Scientist: The target is a DUF5615 family PIN-like protein from an uncultured Jannaschia species.

Target sequence: MKLLFDQNLGHRLPLRLADLFPGSTQVRLIDLDRAPDTDIWENAAQEGFAIATRDVDLAEIATLRGAPPLVVWLRGGNSSTAAVEAALRARYVDIVAAEESGAACVEVWW

Starting nanobody, numbered sequentially along the chain: QVQLVETGGGLVQPGGSLRLSCTASGFTISDKIMTWYRQAPGKQRELVAVITANGGTTNYTDSVRGRFTISRDNTKNMVYLQMNSLKPEDTAVYYCNVQGSKSWGQGTQVTVSS

This is the structural model for those sequences.
């Protein structure tokens, strides 16, 4: 399972999580950092990413359009790279289960 | 032929232990994230445990955390699931797999009953 991180998350997250989420990237690394949320959502669906984001607008798109892609909505207050990494590691099984069940969104709190 | 064979299931009393083994043939597991799933009758298959390729990270579904331990031996091309403090709700067919694969082996039956 691979993640597309939005531009507001640490650009080193794909590398730091490569053991659990190989093939992950960030929107800036694929020239989508200035794209509308709908273009990001469509690219993720086409390329087989789940989207990792703190943005409610992407979670809202997921609610309206359904899976794929799964949106992993990061709802913790601490947005440091280390906190986000720890949260994604802790919830890995739940995130995979959400994708396998065809869920549109999974909320990750910390 | 690419194959995963699960063994070590059986009948055990509540509170007992079992160790499941998974042997891969036709490919090497050394660069793969490996998983255990289970499927109880009438339920969907659920992810139970995961281990990274180098064995540095493991994770578990909440219902088994602290009771089950996934491990691997890349030199033998094998994955293991140590199951302790077994409960009746752990009764299922257990499968190992490569993360993301939709090809399943026969599995091994675990039955926890007094």
């Amino acid at each position: 399972m691979k993640l597309l991180f939005d531009q507001n998350l640490g650009h080193r997250l794909p590398l730091r999580l490569a053991d659990l989420f190989p093939g992950s990237t960030q929107v800036r690394l694929i020239d989508l950092d200035r794209a509308p949320d709908t273009d990001i959502w469509e690219n993720a669906a086409q390329e087989g990413f789940a989207i990792a984001t703190r943005d409610v607008d992407l979670a809202e798109i997921a609610t309206l359009r359904g899976a794929p892609p799964l949106v992993v909505w990061l709802r913790g207050g601490n947005s440091s790279t280390a906190a986000v990494e720890a949260a994604l590691r802790a919830r890995y099984v739940d995130i995979v289960a959400a994708e396998e069940s065809g869920a549109a969104c999974v909320e990750v709190w910390w | 032929q690419v194959q995963l064979v699960e063994t070590g299931g059986g009948l055990v009393q509540p509170g007992g232990s079992l160790r499941l083994s998974c042997t891969a043939s036709g490919f090497t597991i050394s660069d793969k994230i490996m998983t255990w799933y289970r499927q109880a009758p009438g339920k969907q298959r659920e992810l139970v445990a995961v281990i990274t390729a180098n064995g540095g990270t493991t994770n578990y579904t909440d219902s088994v955390r602290g009771r089950f331990t996934i491990s691997r031996d890349n030199t033998k091309n094998m994955v293991y699931l140590q199951m302790n403090s077994l409960k009746p709700e752990d009764t299922a067919v257990y499968y190992c797999n490569v993360q993301g694969s939709k090809s399943w082996g026969q599995g091994t039956q675990v039955t926890v009953s007094s």

All structures and binding outcomes here are computed, not measured.

Is V50I, in the binder's CDR2, expected to increase affinity for the target?

Colleague: No, a large decrease is expected. V50 rests against target Y92, and with isoleucine there is no reliable bound model. One extra carbon may be too much in this arrangement, though no contacts are available to confirm that.

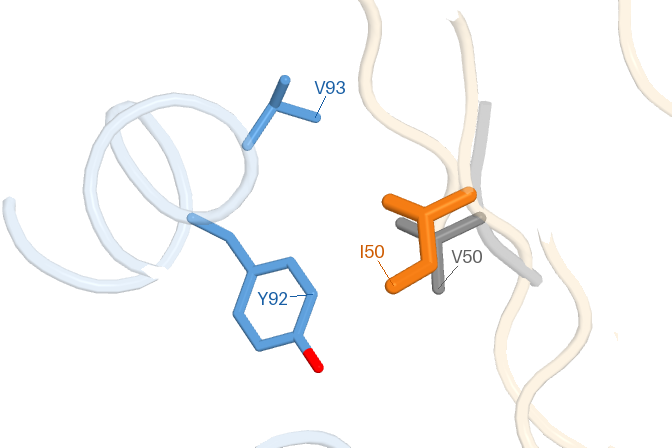
V50I beside target Y92 and V93, with the old side chain gray, the new one orange and target residues blue. The close-ups each come from a single predicted structure, whose polar contacts are dashed; some don't hold up in repeat predictions, and the text doesn't count them.

Scientist: Would you expect T52L, also in CDR2, to destabilise the starting complex?

Colleague: Yes, it is likely destabilised by a wide margin. T52 lies against target D19 and L20. Leucine is longer and lacks threonine's hydroxyl, so it may fit poorly here, but the mutant finds no convincing placement on the target.

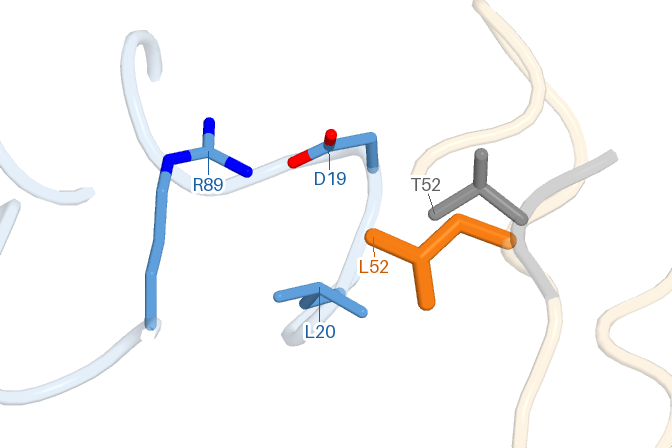
T52L overlaid on the earlier design's pose, with target D19, L20 and R89.

Scientist: After G55P in the same loop, does binding go down?

Colleague: Yes, predicted binding goes down. G55 has no lasting contact with the target, and the mutant's position is uncertain. Proline restricts the backbone far more than glycine does, so any explanation may lie in the loop's shape.

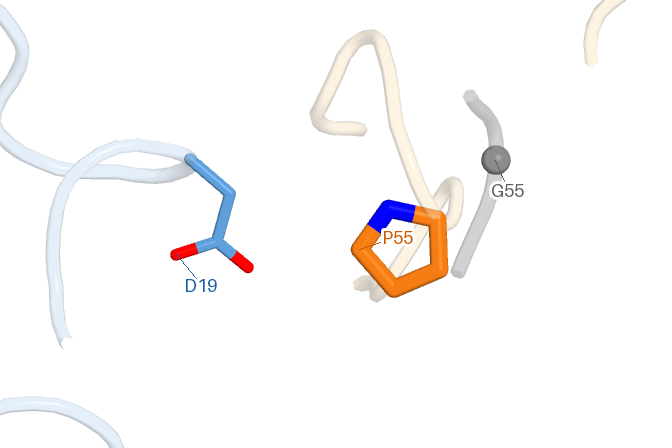
G55P overlaid on the earlier design's pose, near target D19.

Scientist: Take I33R in CDR1, G55P in CDR2 and Q99R in CDR3 together. Is that a stronger or weaker binder than the starting design?

Colleague: A much stronger one, by prediction, and it becomes the best design so far. I33 lay against target L20 and P22. The binder now shifts, and R33 lies along target V96 and forms salt bridges with target E99 and E100. Binder residue 99 trades a hydrogen bond to the target's M1 backbone for packing on M1 and a salt bridge to E99. P55 has no persistent contact.

In the shift, the binder's framework L47 reaches target A97 and its N59 reaches Y92, while its T52 and T57 lose their contacts with D19. Two positive side chains meeting an acidic patch plausibly explain the gain, but this mutant cannot apportion credit among the three mutations.

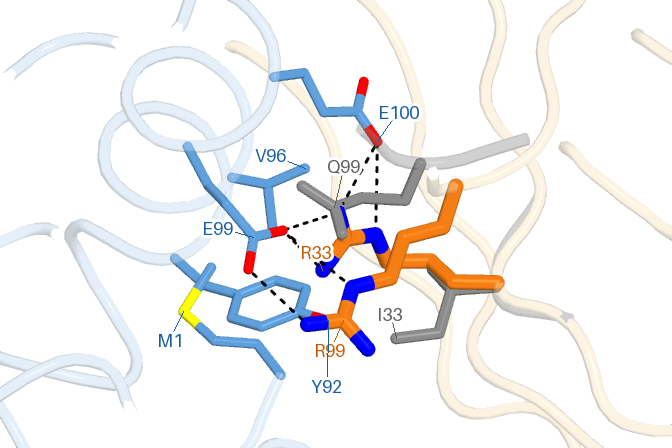
I33R and Q99R, with the old binder overlaid on the new pose, beside target M1, Y92, V96, E99 and E100.

Scientist: With those three carried forward, is V50M expected to increase affinity?

Colleague: No, a steep decrease is expected. V50 now sits against target Y92 and V96, and the methionine mutant has no dependable docked structure. Methionine suits hydrophobic neighbours, but its long, flexible chain may not fit where compact valine does.

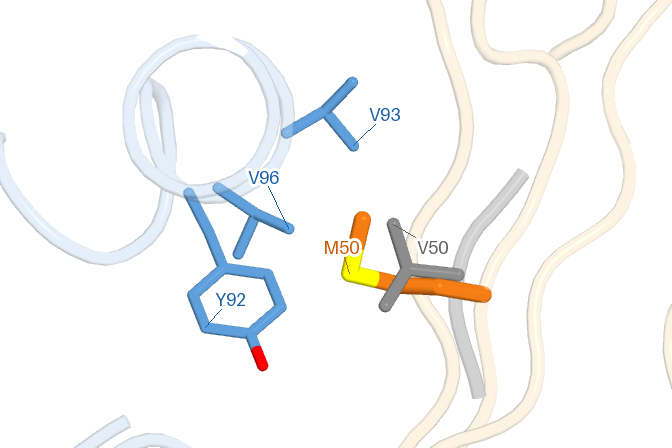
V50M with target Y92, V93 and V96.

Scientist: Would you expect T57Y, in CDR2, to destabilise the complex?

Colleague: Yes, it is likely destabilised severely. T57 touches target L20, while tyrosine touches both D19 and L20. The contacts alone do not explain the loss, although a large ring may be awkward to accommodate here.

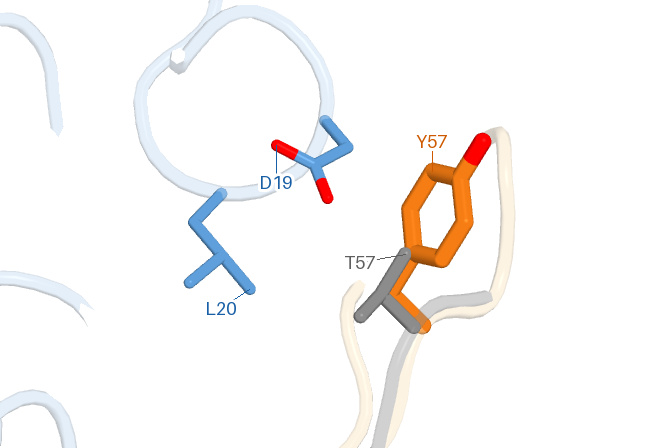
T57Y with target D19 and L20.

Scientist: After T35V in CDR1, plus T52R and T57L, does binding go down?

Colleague: Yes, it is predicted to fall sharply. T35 only grazes target V96 and E100, while T52 and T57 both lean on target L20. Replacing those two with longer side chains, one of them charged, could crowd that leucine. There is no trustworthy bound model, and no single mutation can be blamed.

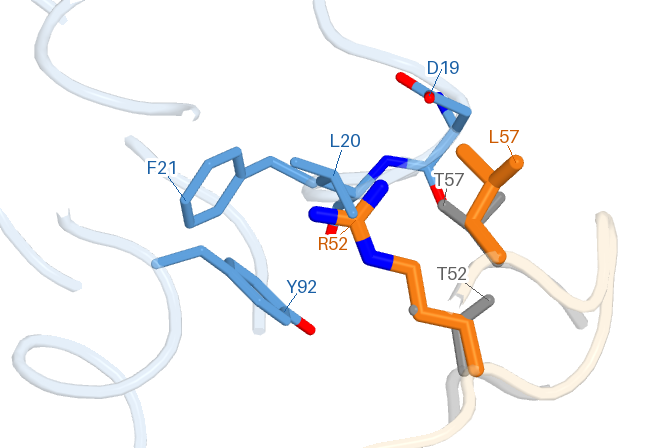
T52R and T57L overlaid on the earlier design's pose, with target D19, L20, F21 and Y92.

Scientist: Is the R33K, V50I and R99P mutant stronger or weaker than the best design so far?

Colleague: Far weaker in the prediction, with no settled binding position. Both arginines that pair with the target's glutamates are gone: lysine keeps the charge in a different shape, and proline has none. The valine against target Y92 and V96 changes too, so the causes are entangled.

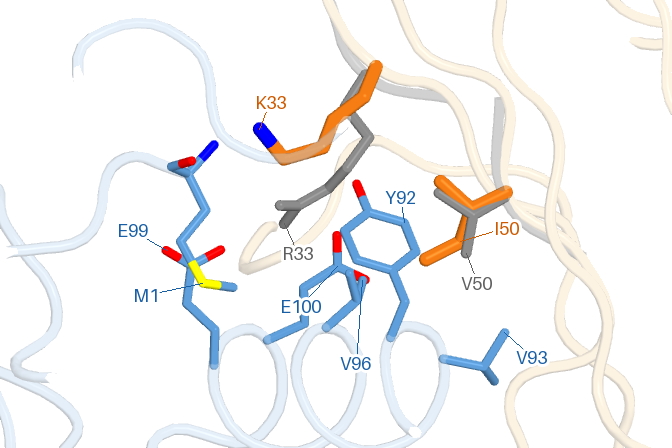
R33K and V50I overlaid on the earlier design's pose, with target M1, Y92, V93, V96, E99 and E100.

Scientist: Is N59A, in CDR2, expected to increase affinity?

Colleague: Yes, an increase is expected, and this becomes the best design so far. N59 lies against target Y92 and V93, and alanine keeps only the Y92 contact. The asparagine's original hydrogen bond to the target's R89 backbone disappeared when the binder shifted. Removing a polar amide left unpaired on a hydrophobic surface is a plausible benefit.

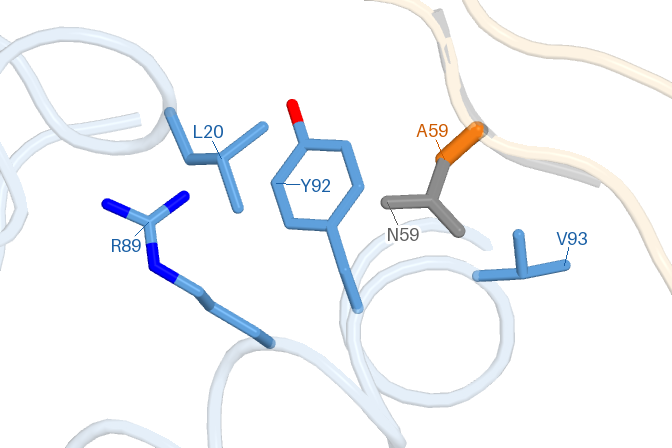
N59A with target L20, R89, Y92 and V93.

Scientist: Keeping A59 as the baseline, would you expect R33A, T35H and A59I together to destabilise the complex?

Colleague: Yes, it is likely destabilised greatly, and no clear bound arrangement emerges. Alanine cannot make R33's salt bridges to target E99 and E100. Histidine adds bulk near target V96, and isoleucine adds bulk by Y92. Any of these could contribute.

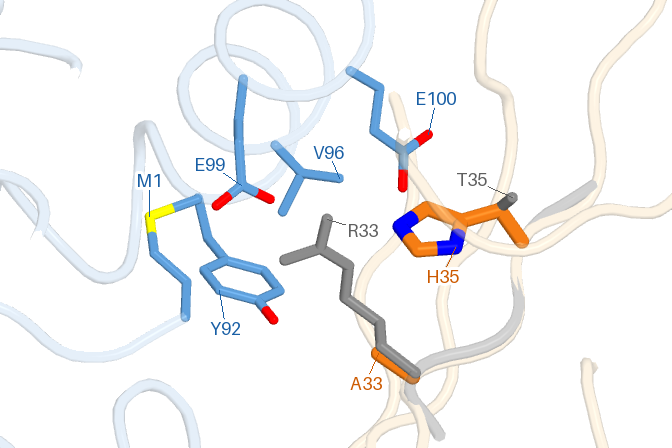
R33A and T35H overlaid on the earlier design's pose, with target M1, Y92, V96, E99 and E100.

Scientist: After V50I, T57G and R99K, does binding go down?

Colleague: Yes, modelled binding drops a long way. I50 adds target V93 to valine's contacts with Y92 and V96, and binder T52 gains a hydrogen bond to the target's D19 backbone. But glycine hardly reaches target D19 and L20, where T57 packs in the best design so far. K99 only brushes target M1 and E99, without arginine's salt bridge. Those losses presumably outweigh the additions.

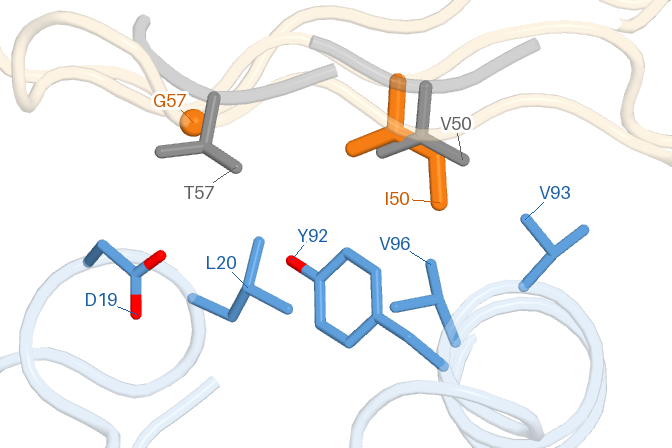
V50I and T57G with target D19, L20, Y92, V93 and V96.

Scientist: What about V50I alone on the best design so far: stronger or weaker?

Colleague: Neither; it is predicted to bind about equally, so valine stays. Isoleucine again touches target V93 as well as Y92 and V96, to no evident benefit. This points to T57G, R99K or both as the trouble in the previous mutant. V50I was very costly in the starting design, so room for it apparently depends on the surrounding residues and the pose.

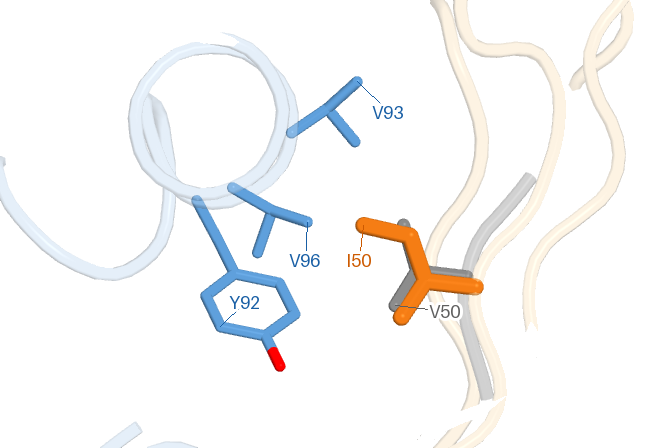
V50I with target Y92, V93 and V96.

Scientist: Is R33Y expected to increase affinity?

Colleague: No, a decrease is expected. Tyrosine gives up the packing on target V96 and the salt bridges to E99 and E100, and hydrogen-bonds to the target's D19 backbone instead. The binder shifts, separating its L47 from target A97 and its R99 from M1. Binder T57 gains a hydrogen bond to D19, and framework D62 pairs with target R91 but also approaches the like-charged D94. The new contacts seem not to replace what arginine provides.

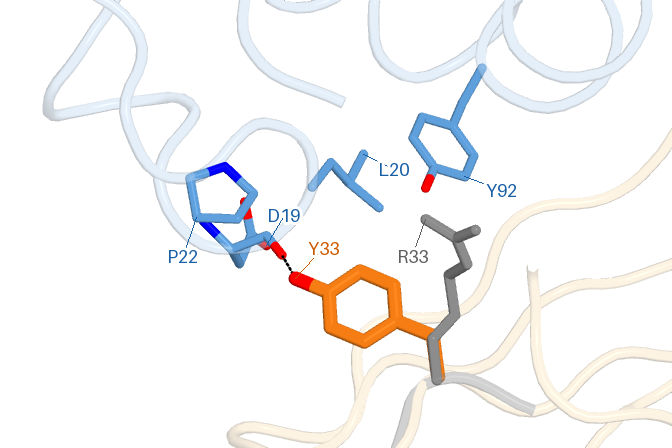
R33Y, with the old binder overlaid on the new pose, beside target D19, L20, P22 and Y92.

Scientist: Would you expect V50L, T57S and R99P together to destabilise the complex?

Colleague: Yes, it is likely much less stable. Leucine covers target Y92, V93 and V96, as isoleucine did. Serine, lacking threonine's methyl, scarcely meets target D19 and L20. Proline loses R99's contacts with target M1 and E99 and just skims E100. As with T57G and R99K, both sites lose contact at once, so their shares are unknown.

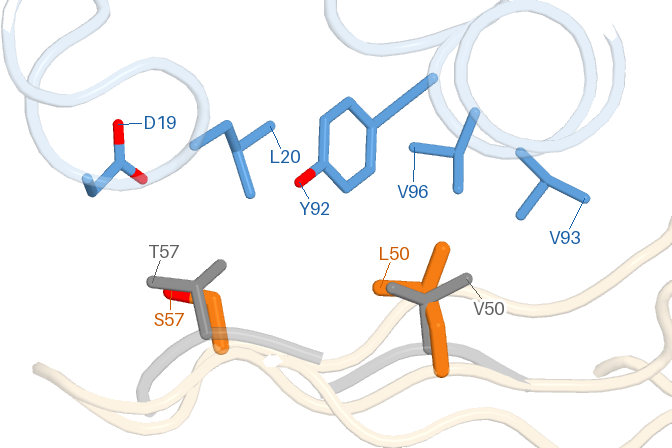
V50L and T57S with target D19, L20, Y92, V93 and V96.

Scientist: After R33K alone, does binding go down?

Colleague: Yes, the predicted drop is large. Lysine leaves target V96, E99 and E100 and hydrogen-bonds to target Y92 and the L20 backbone. The binder moves, again losing its contacts with target A97 and M1 and bringing its D62 near target D94, though it gains hydrogen bonds to D19 and the A90 backbone. Positive charge alone appears insufficient. Arginine's broad, flat guanidinium group is probably better at engaging both glutamates.

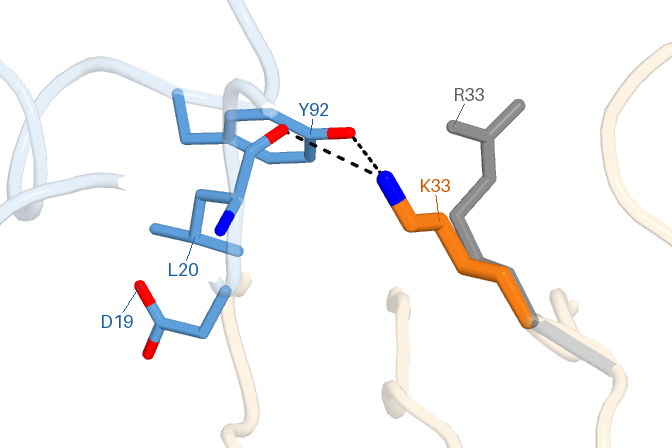
R33K, with the old binder overlaid on the new pose, beside target D19, L20 and Y92.

Scientist: And R33I, restoring the starting residue: a stronger or weaker binder?

Colleague: A far weaker one is predicted. Isoleucine returns to target L20 and P22, and the binder's T52 and T57 regain their early contacts with D19. The salt bridges from position 33 are lost, along with packing on target A97 and M1. Since P55 and R99 are still present, this shows that R33 itself matters in this design, probably by anchoring the pose.

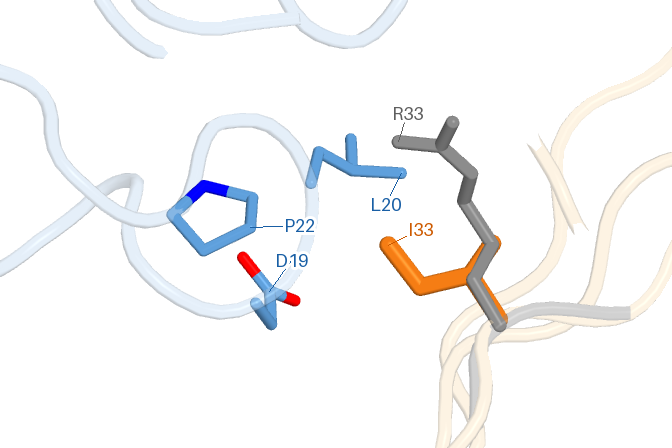
R33I, with the old binder overlaid on the new pose, beside target D19, L20 and P22.

Scientist: Is N54D in CDR2, together with A59N and R99G, expected to increase affinity?

Colleague: No, a large decrease is expected. Position 54 has no regular target contact either way. N59 touches target Y92 and V93 and recovers its hydrogen bond to the R89 backbone. Glycine loses R99's contacts with target M1 and E99, although the backbone of binder G100 hydrogen-bonds to target E100. The missing salt bridge is a reasonable suspect, but the other mutations may also cost something.

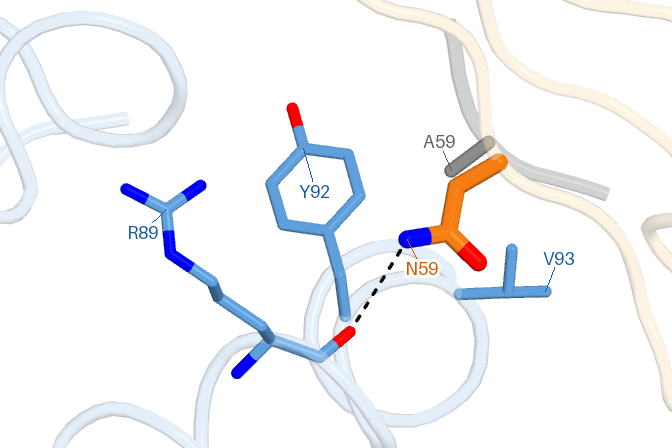
A59N with target R89, Y92 and V93.

Scientist: Would you expect V50F, T57S and R99Y together to destabilise the complex?

Colleague: Yes, it is likely destabilised badly, and the binder cannot be placed with confidence. Phenylalanine may overfill valine's space by target Y92 and V96, serine offers less to D19 and L20, and tyrosine cannot form a salt bridge with E99. These are inferences from chemistry alone.

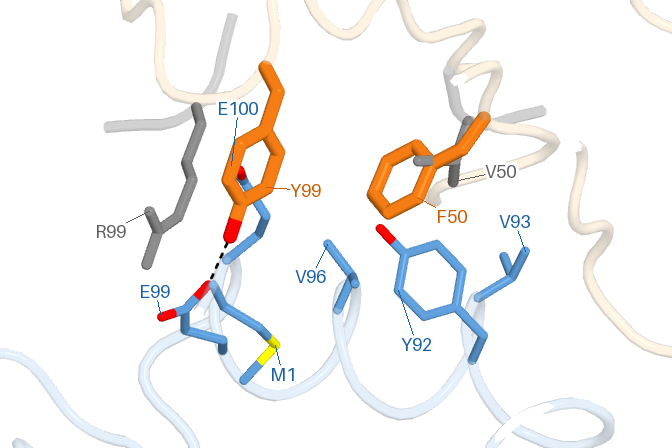
R99Y and V50F with target M1, Y92, V93, V96, E99 and E100.

Scientist: After T52L on the best design so far, does binding go down?

Colleague: No, it is predicted to go up, and the mutation is kept. Leucine lies against target L20 as threonine did, offering a larger hydrophobic surface. Binder P55 now meets target P22, and T57 hydrogen-bonds to the target's D19 backbone, while the T57 contact with L20 and the R99 contact with M1 are lost. The same mutation greatly weakened the starting design's predicted binding. There, position 52 also pressed on target D19, so the shifted pose may be what makes room for leucine.

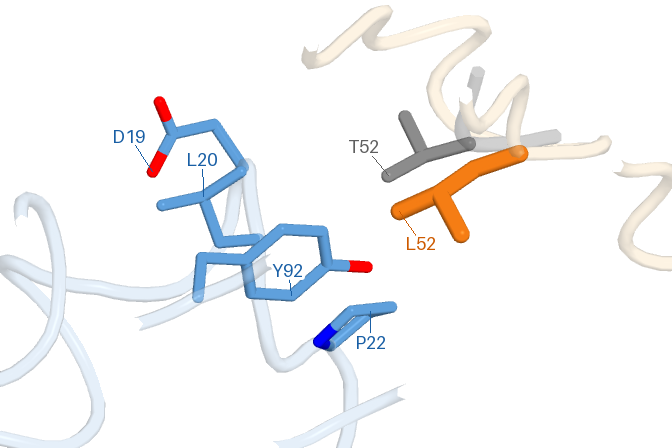
T52L with target D19, L20, P22 and Y92.

Scientist: Which design is best overall?

Colleague: That last mutant, carrying I33R, T52L, G55P, N59A and Q99R. It is predicted to bind far better than the starting design, with a confidently modelled interface.

Final sequence: QVQLVETGGGLVQPGGSLRLSCTASGFTISDKRMTWYRQAPGKQRELVAVILANPGTTAYTDSVRGRFTISRDNTKNMVYLQMNSLKPEDTAVYYCNVRGSKSWGQGTQVTVSS

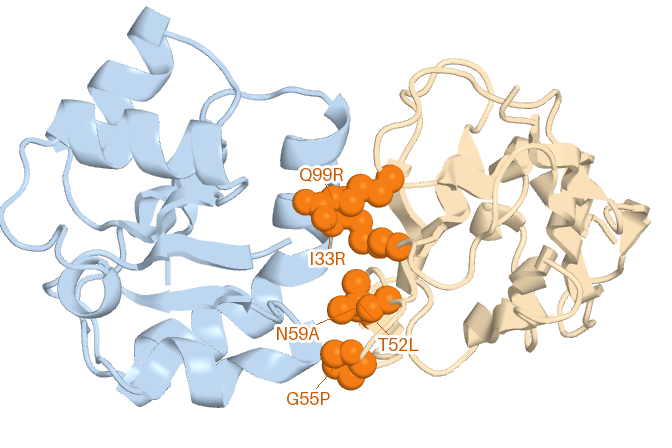
The whole final complex, with the target pale blue, the binder pale orange and side chains that differ from the start as orange spheres.

Scientist: So what does this target want from a binder?

Colleague: The predictions favor arginine at binder position 33, lying along target V96 and pairing with E99 and E100. Lysine, tyrosine and isoleucine all fall short. A second arginine at binder position 99 also pairs with target E99, though it is only ever changed alongside other mutations. Framework Y37 adds a hydrogen bond to target E100.

Against the target's hydrophobic helix face at Y92, V93, V96 and A97, the predictions favor modest nonpolar side chains: the framework's L47, valine or perhaps isoleucine at 50, and alanine at 59. Near target D19, L20 and P22, they favor leucine at 52 and threonine at 57, with P55 also in contact. L52 and P55 each do harm when placed alone in the starting design, so their fit depends on context.

The things to avoid are replacing R33, methionine at 50, tyrosine at 57 and, less certainly, shrinking 57 or giving up R99. Extra contacts do not by themselves improve predicted binding.